Interviewer: The target is UPF0235 protein DCMF_09315 from Peptococcaceae: MIDLVDKGNRIAFKVKVQPRASKSEIAGIIGDAVKLRITSPPVDGAANEAVIRFFADLFRKPAKDIAIISGLLSRNKIVEISGLSLSEAKKAFQIE

The starting nanobody, numbered sequentially along its chain, is: EVQLVESGGGLVQAGGSLRLSCVASGITISSDTMAWYRQPPGNERDWVATIILTVAFYADSVKGRFTVSRDNAKNTLYLQMNSLEPEDTATYYCWDEDHNIWGQGTLVTVSS

Designer: Every structure and outcome here comes from comparing computer predictions, not from measurement.

Interviewer: The first round is I52T/Y58N, in the binder's CDR2. I52 rests on target V5 and K7, and Y58 makes a backbone hydrogen bond to target K14. Does this help or hurt?

Designer: It hurts predicted binding badly. The variant has no reliable pose. Both side chains become smaller and more polar, which may cost packing, but their effects can't be separated.

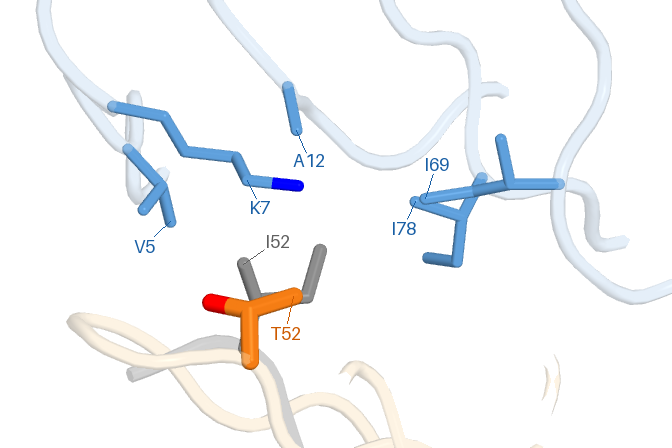
I52T laid onto the earlier pose near target V5, K7 and I69, with the old side chain gray, the new one orange and target residues blue. Dashes in these pictures mark polar contacts in a single prediction; the text follows the consensus of the predictions, so the two can differ.

Interviewer: Next is I52Y, putting an aromatic ring where isoleucine meets target V5 and K7. Beneficial, detrimental or neutral?

Designer: Detrimental, by the prediction. The placement is again uncertain, so no contacts explain the loss. The starting design remains the current lead.

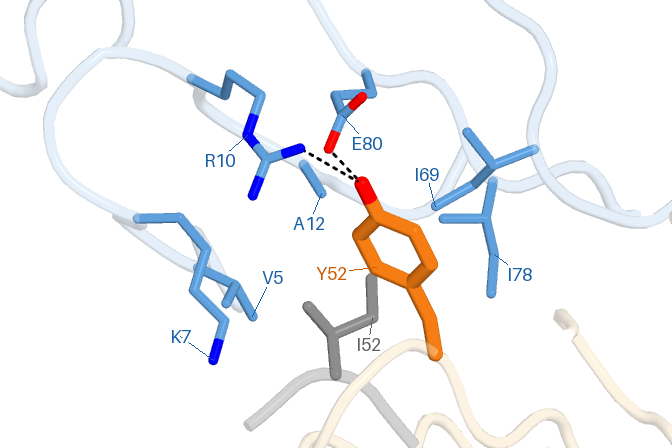
I52Y with target V5, K7, A12, I69 and E80.

Interviewer: In CDR2, V55 touches target D3 and V5, while F57 lies across D3, V5, F13, K14 and I78. Would V55L/F57L loosen the grip?

Designer: Yes, it is expected to weaken binding. The pose shifts: L55 spreads onto target F13, K14 and I78, and L57 moves toward S70 and N76. Binder W47 loses target N76 and I78, and Y58 loses its backbone bond. The fresh contacts apparently don't repay those losses.

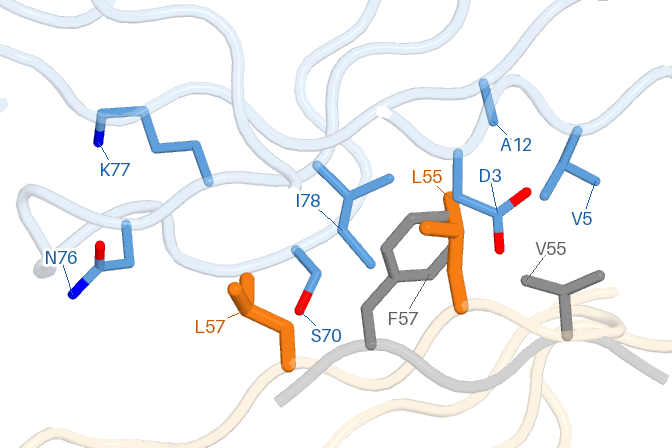
V55L/F57L with target D3, V5, S70, N76 and I78.

Interviewer: Binder E97, in CDR3, only grazes target I69. Which way does E97Y move affinity?

Designer: Upward in the model, so this becomes the current lead. Y97 packs against I69, and framework residue E44 picks up target L73. A ring probably suits that greasy isoleucine better than a carboxylate, which prefers to stay in water.

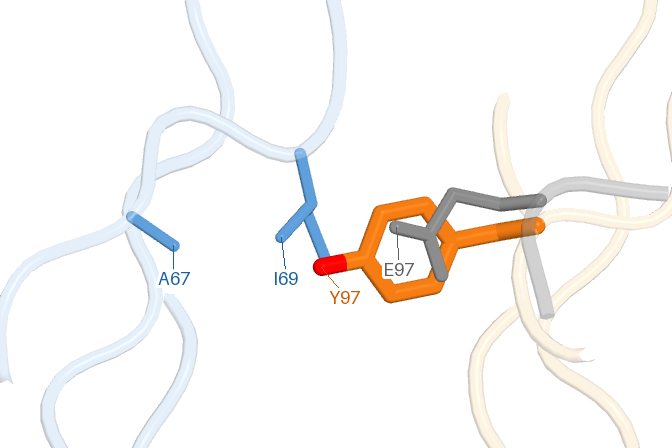
E97Y with target A67 and I69.

Interviewer: F57Y adds a hydroxyl to the ring covering target D3, V5, F13, K14 and I78. Is it worth it?

Designer: Probably not; binding is predicted to fall sharply. Y57 hydrogen-bonds to the backbone of D3 but no longer packs on D3 or F13. Accommodating the hydroxyl may disturb a close fit, and a new hydrogen bond needn't compensate.

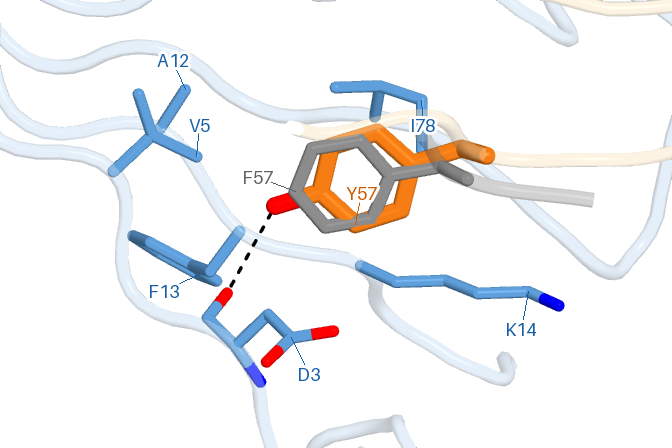
F57Y with target D3, V5, F13, K14 and I78.

Interviewer: Binder Y58 holds target K14 through a backbone hydrogen bond. What's the verdict on Y58D?

Designer: Neutral, as modelled, and the current lead keeps tyrosine. The bond survives, although D58 sits near the like charge of target D32. A backbone contact depends little on the side chain, which may explain the tolerance.

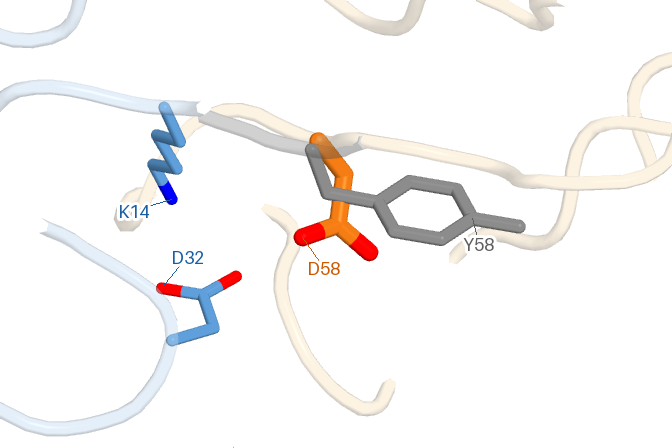
Y58D with target K14 and D32.

Interviewer: W95, in the binder's CDR3, just brushes target I69. Does W95Q help or hurt?

Designer: It helps predicted binding greatly, and joins E97Y in the current lead. Q95 has no steady contact with the target, so the contacts don't explain the gain. Removing the bulky ring might let its neighbours settle, but that is a guess.

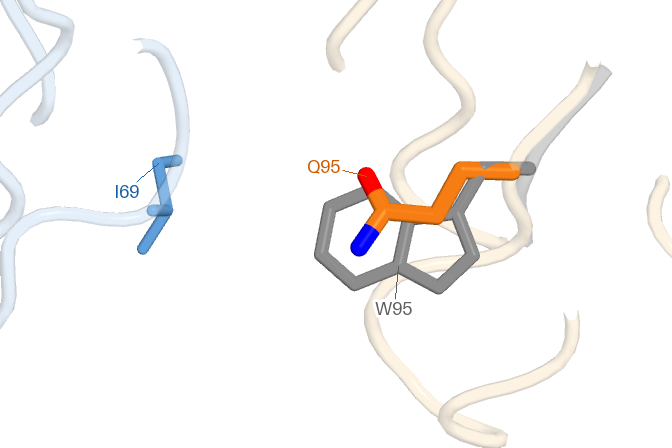
W95Q with target I69.

Interviewer: F57M puts a flexible chain in place of the ring on target D3, V5, F13, K14 and I78. How would you label it?

Designer: Strongly detrimental in the prediction. M57 keeps F13 and I78 but lets go of D3, V5 and K14, while binder T50 gains I78. Methionine is hydrophobic, but seems to lack the broad, flat face this patch needs.

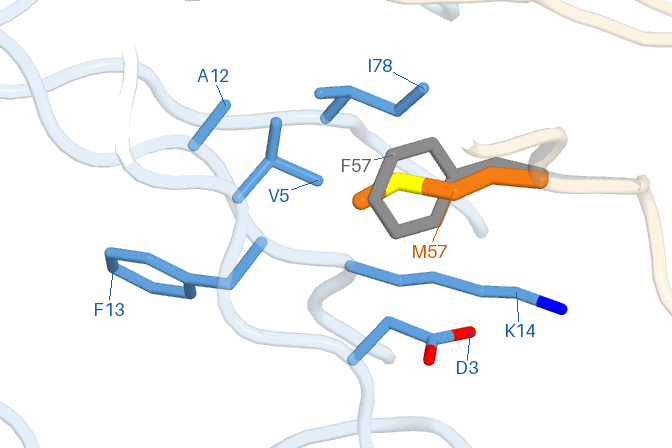
F57M with target D3, V5, F13, K14 and I78.

Interviewer: Binder T33, in CDR1, hardly meets target K7 and I69, and T50, in CDR2, hydrogen-bonds to target S70. Would T33L/T50Q weaken the hold?

Designer: Yes, the model weakens it severely and finds no dependable pose. Glutamine can hydrogen-bond, but may be too long to replace threonine here. Leucine at 33 could equally be responsible.

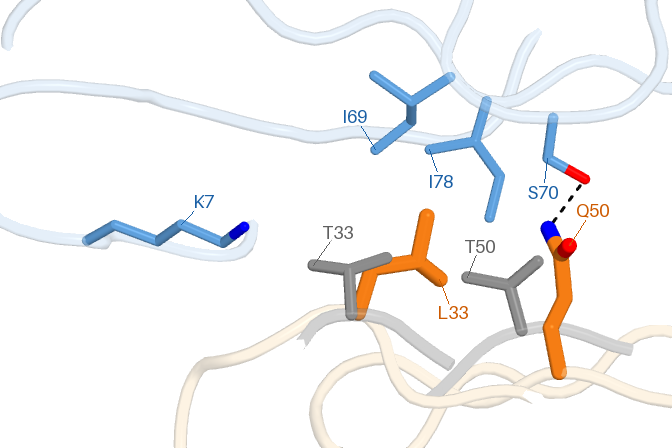
T33L/T50Q with target K7, I69, S70 and I78.

Interviewer: Where does V55D/F57Y send affinity? Both old residues touch target D3 and V5, with F57 also reaching F13, K14 and I78.

Designer: Far downward, computationally, with no settled pose. F57Y already did poorly alone. Aspartate at 55 could add repulsion from target D3, though this pair doesn't establish that.

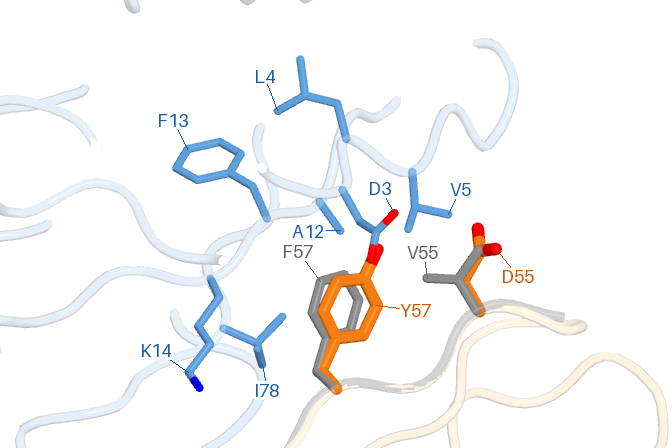
V55D/F57Y laid onto the earlier pose near target D3, V5, F13, K14 and I78.

Interviewer: Consider T50L/L53F in CDR2. T50 bonds to target S70, and L53 skims target V5, D6 and K7. Worth making?

Designer: Probably not; a large loss of binding is predicted. L50 packs on target I69, S70 and I78 but cannot make the side-chain hydrogen bond, and F53 leans on K7. The missing bond is a plausible cause, though neither change is isolated.

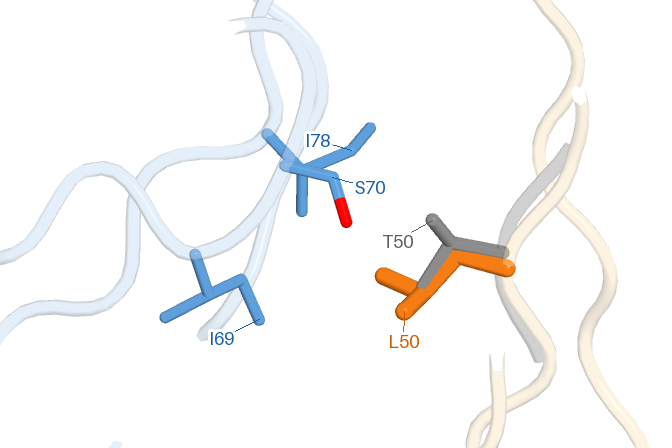
T50L with target I69, S70 and I78.

Interviewer: Binder Y97 sits against target I69. Your verdict on Y97W?

Designer: Detrimental, according to the model. W97 still packs on I69, so the contacts don't account for the drop. The larger ring finds no new partner, and tyrosine may simply fit better.

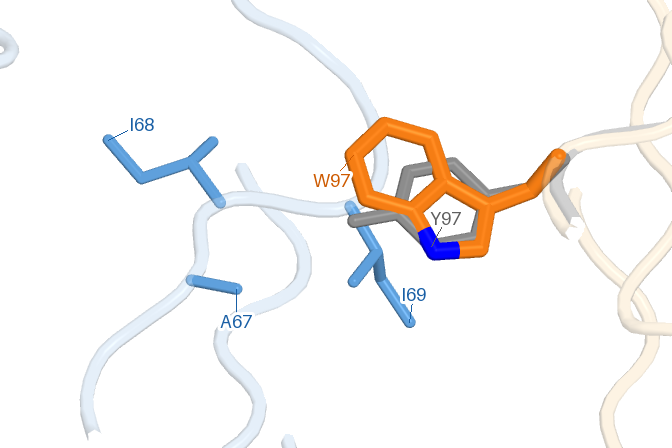
Y97W with target A67, I68 and I69.

Interviewer: I52F/Y97F places phenylalanine at two binder sites, where I52 meets target V5 and K7 and Y97 meets I69. Help or harm?

Designer: Heavy harm to predicted binding. No trustworthy pose emerges, so I can't say whether the ring at 52, the missing hydroxyl at 97 or both are responsible.

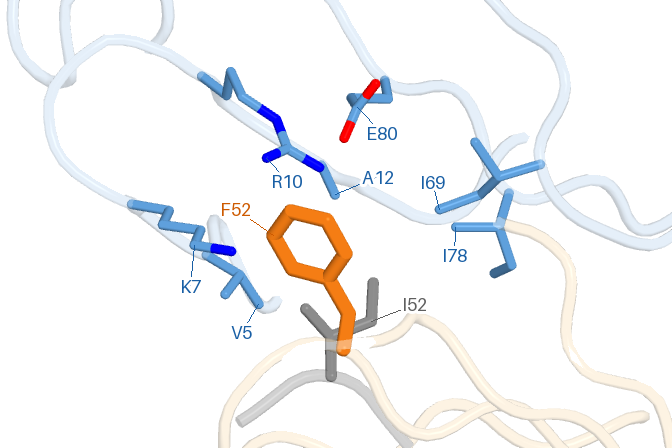
I52F with target V5, K7, A12, I69 and E80.

Interviewer: Now I52Y/L53M. Binder I52 lies on target V5 and K7, while L53 makes only glancing contact with V5, D6 and K7. Which label fits?

Designer: Beneficial in the prediction, and both changes enter the current lead. Y52 keeps V5 and K7, extends to target A12, I69 and E80, and hydrogen-bonds to E80. M53 packs on V5 and K7, and framework D60 gains a backbone bond to target N76. Tyrosine seems to span the nonpolar surface and reach an acid beyond it. Yet I52Y alone lost ground in the starting design, so its value may depend on M53, the CDR3 changes or both.

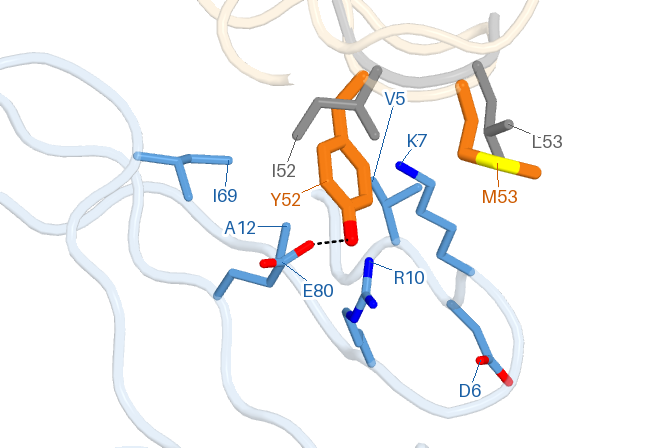
I52Y/L53M with target V5, K7, A12, I69 and E80.

Interviewer: Would Y52M cost the binder any grip? Y52 covers target V5, K7, A12 and I69 and bonds to E80.

Designer: Yes, a great deal, by the model. M52 retains the other partners but loses E80 entirely. That suggests tyrosine's reach and hydroxyl matter in this design, though its rigid ring may contribute too.

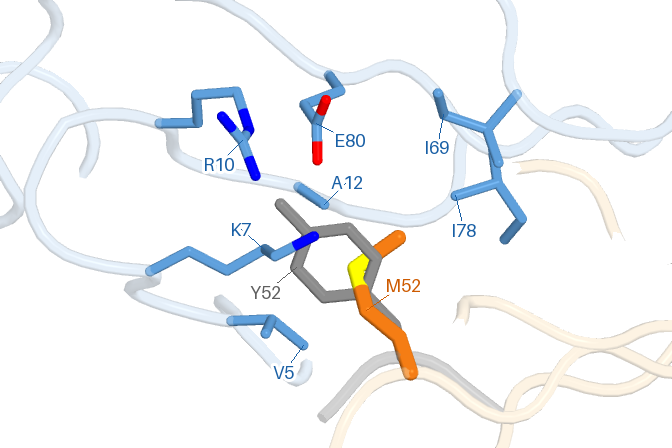
Y52M with target V5, K7, A12, I69 and E80.

Interviewer: Y52R puts a positive charge where tyrosine bonds to target E80 and rests on V5, K7, A12 and I69. Which direction does affinity take?

Designer: Predicted affinity drops steeply, and the pose becomes unreliable. Arginine could in principle pair with E80, but target K7 and R10 are nearby and also positive. Its charged tip may also suit the nonpolar surface poorly.

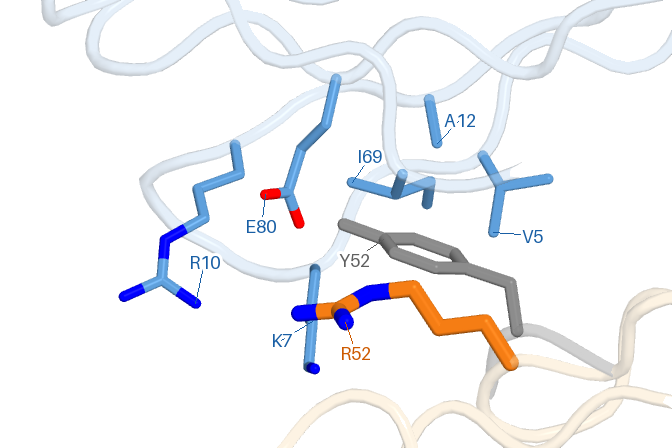
Y52R laid onto the earlier pose near target K7, R10, I69 and E80.

Interviewer: What about F57L by itself, replacing the ring over target D3, V5, F13, K14 and I78? Is that worthwhile?

Designer: Probably not; binding is expected to fall a long way, and no convincing pose remains. Like methionine, leucine likely can't cover what phenylalanine does.

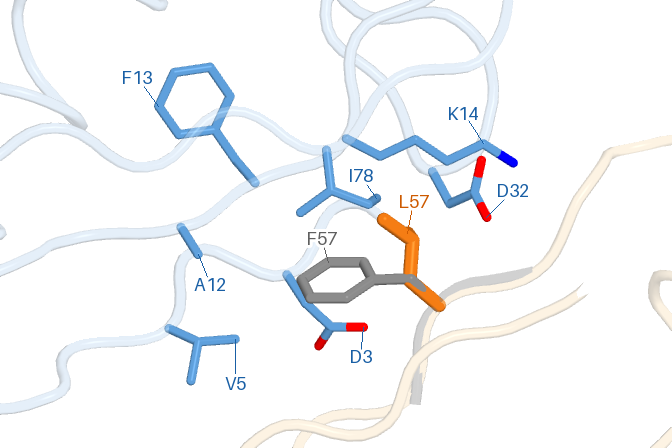
F57L laid onto the earlier pose near target D3, V5, F13, K14 and I78.

Interviewer: Which design comes out best overall?

Designer: The one carrying I52Y/L53M/W95Q/E97Y, with a confidently modelled interface and far better predicted binding than the start. Its sequence is: EVQLVESGGGLVQAGGSLRLSCVASGITISSDTMAWYRQPPGNERDWVATIYMTVAFYADSVKGRFTVSRDNAKNTLYLQMNSLEPEDTATYYCQDYDHNIWGQGTLVTVSS

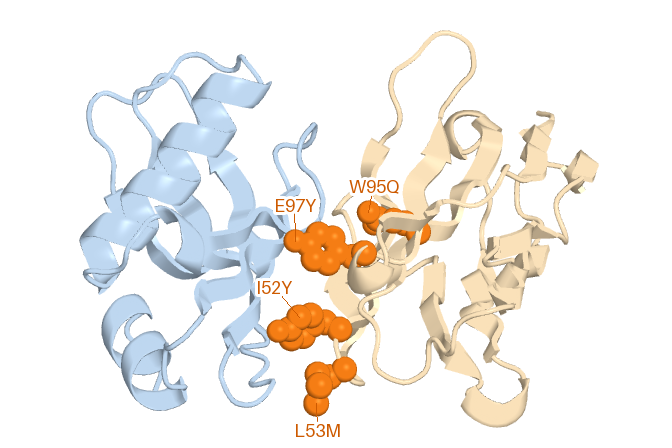
The whole final complex, with the target pale blue, the binder pale orange and side chains that differ from the start as orange spheres.

Interviewer: So what does this target want from a binder?

Designer: The predictions favor close packing on its strands and adjoining loops, largely through CDR2. Phenylalanine at binder 57 covers target D3, V5, F13, K14 and I78, with V55 alongside. Tyrosine at 52 links the surface around target V5 and I69 to E80, at least with methionine at 53 and the revised CDR3. In that loop, the model prefers tyrosine at 97, against target I69, and glutamine over tryptophan at 95. Threonine at 50 bonds to target S70 and looks worth keeping, although it was only changed in pairs. Position 58 works through its backbone and tolerates aspartate.

The binder's framework contributes too, though it was never varied. W47 packs on target S70, G71, N76 and I78, Y37 bonds to the backbone of G71, and E44 touches L73. Binder D60 forms salt bridges with target K14 and K16, and K63 forms one with D32.

The predictions argue against tyrosine, methionine or leucine at 57, methionine or arginine at 52, and tryptophan at 97. They favor side chains shaped to each patch over added bulk or a hydrogen bond gained at the expense of packing.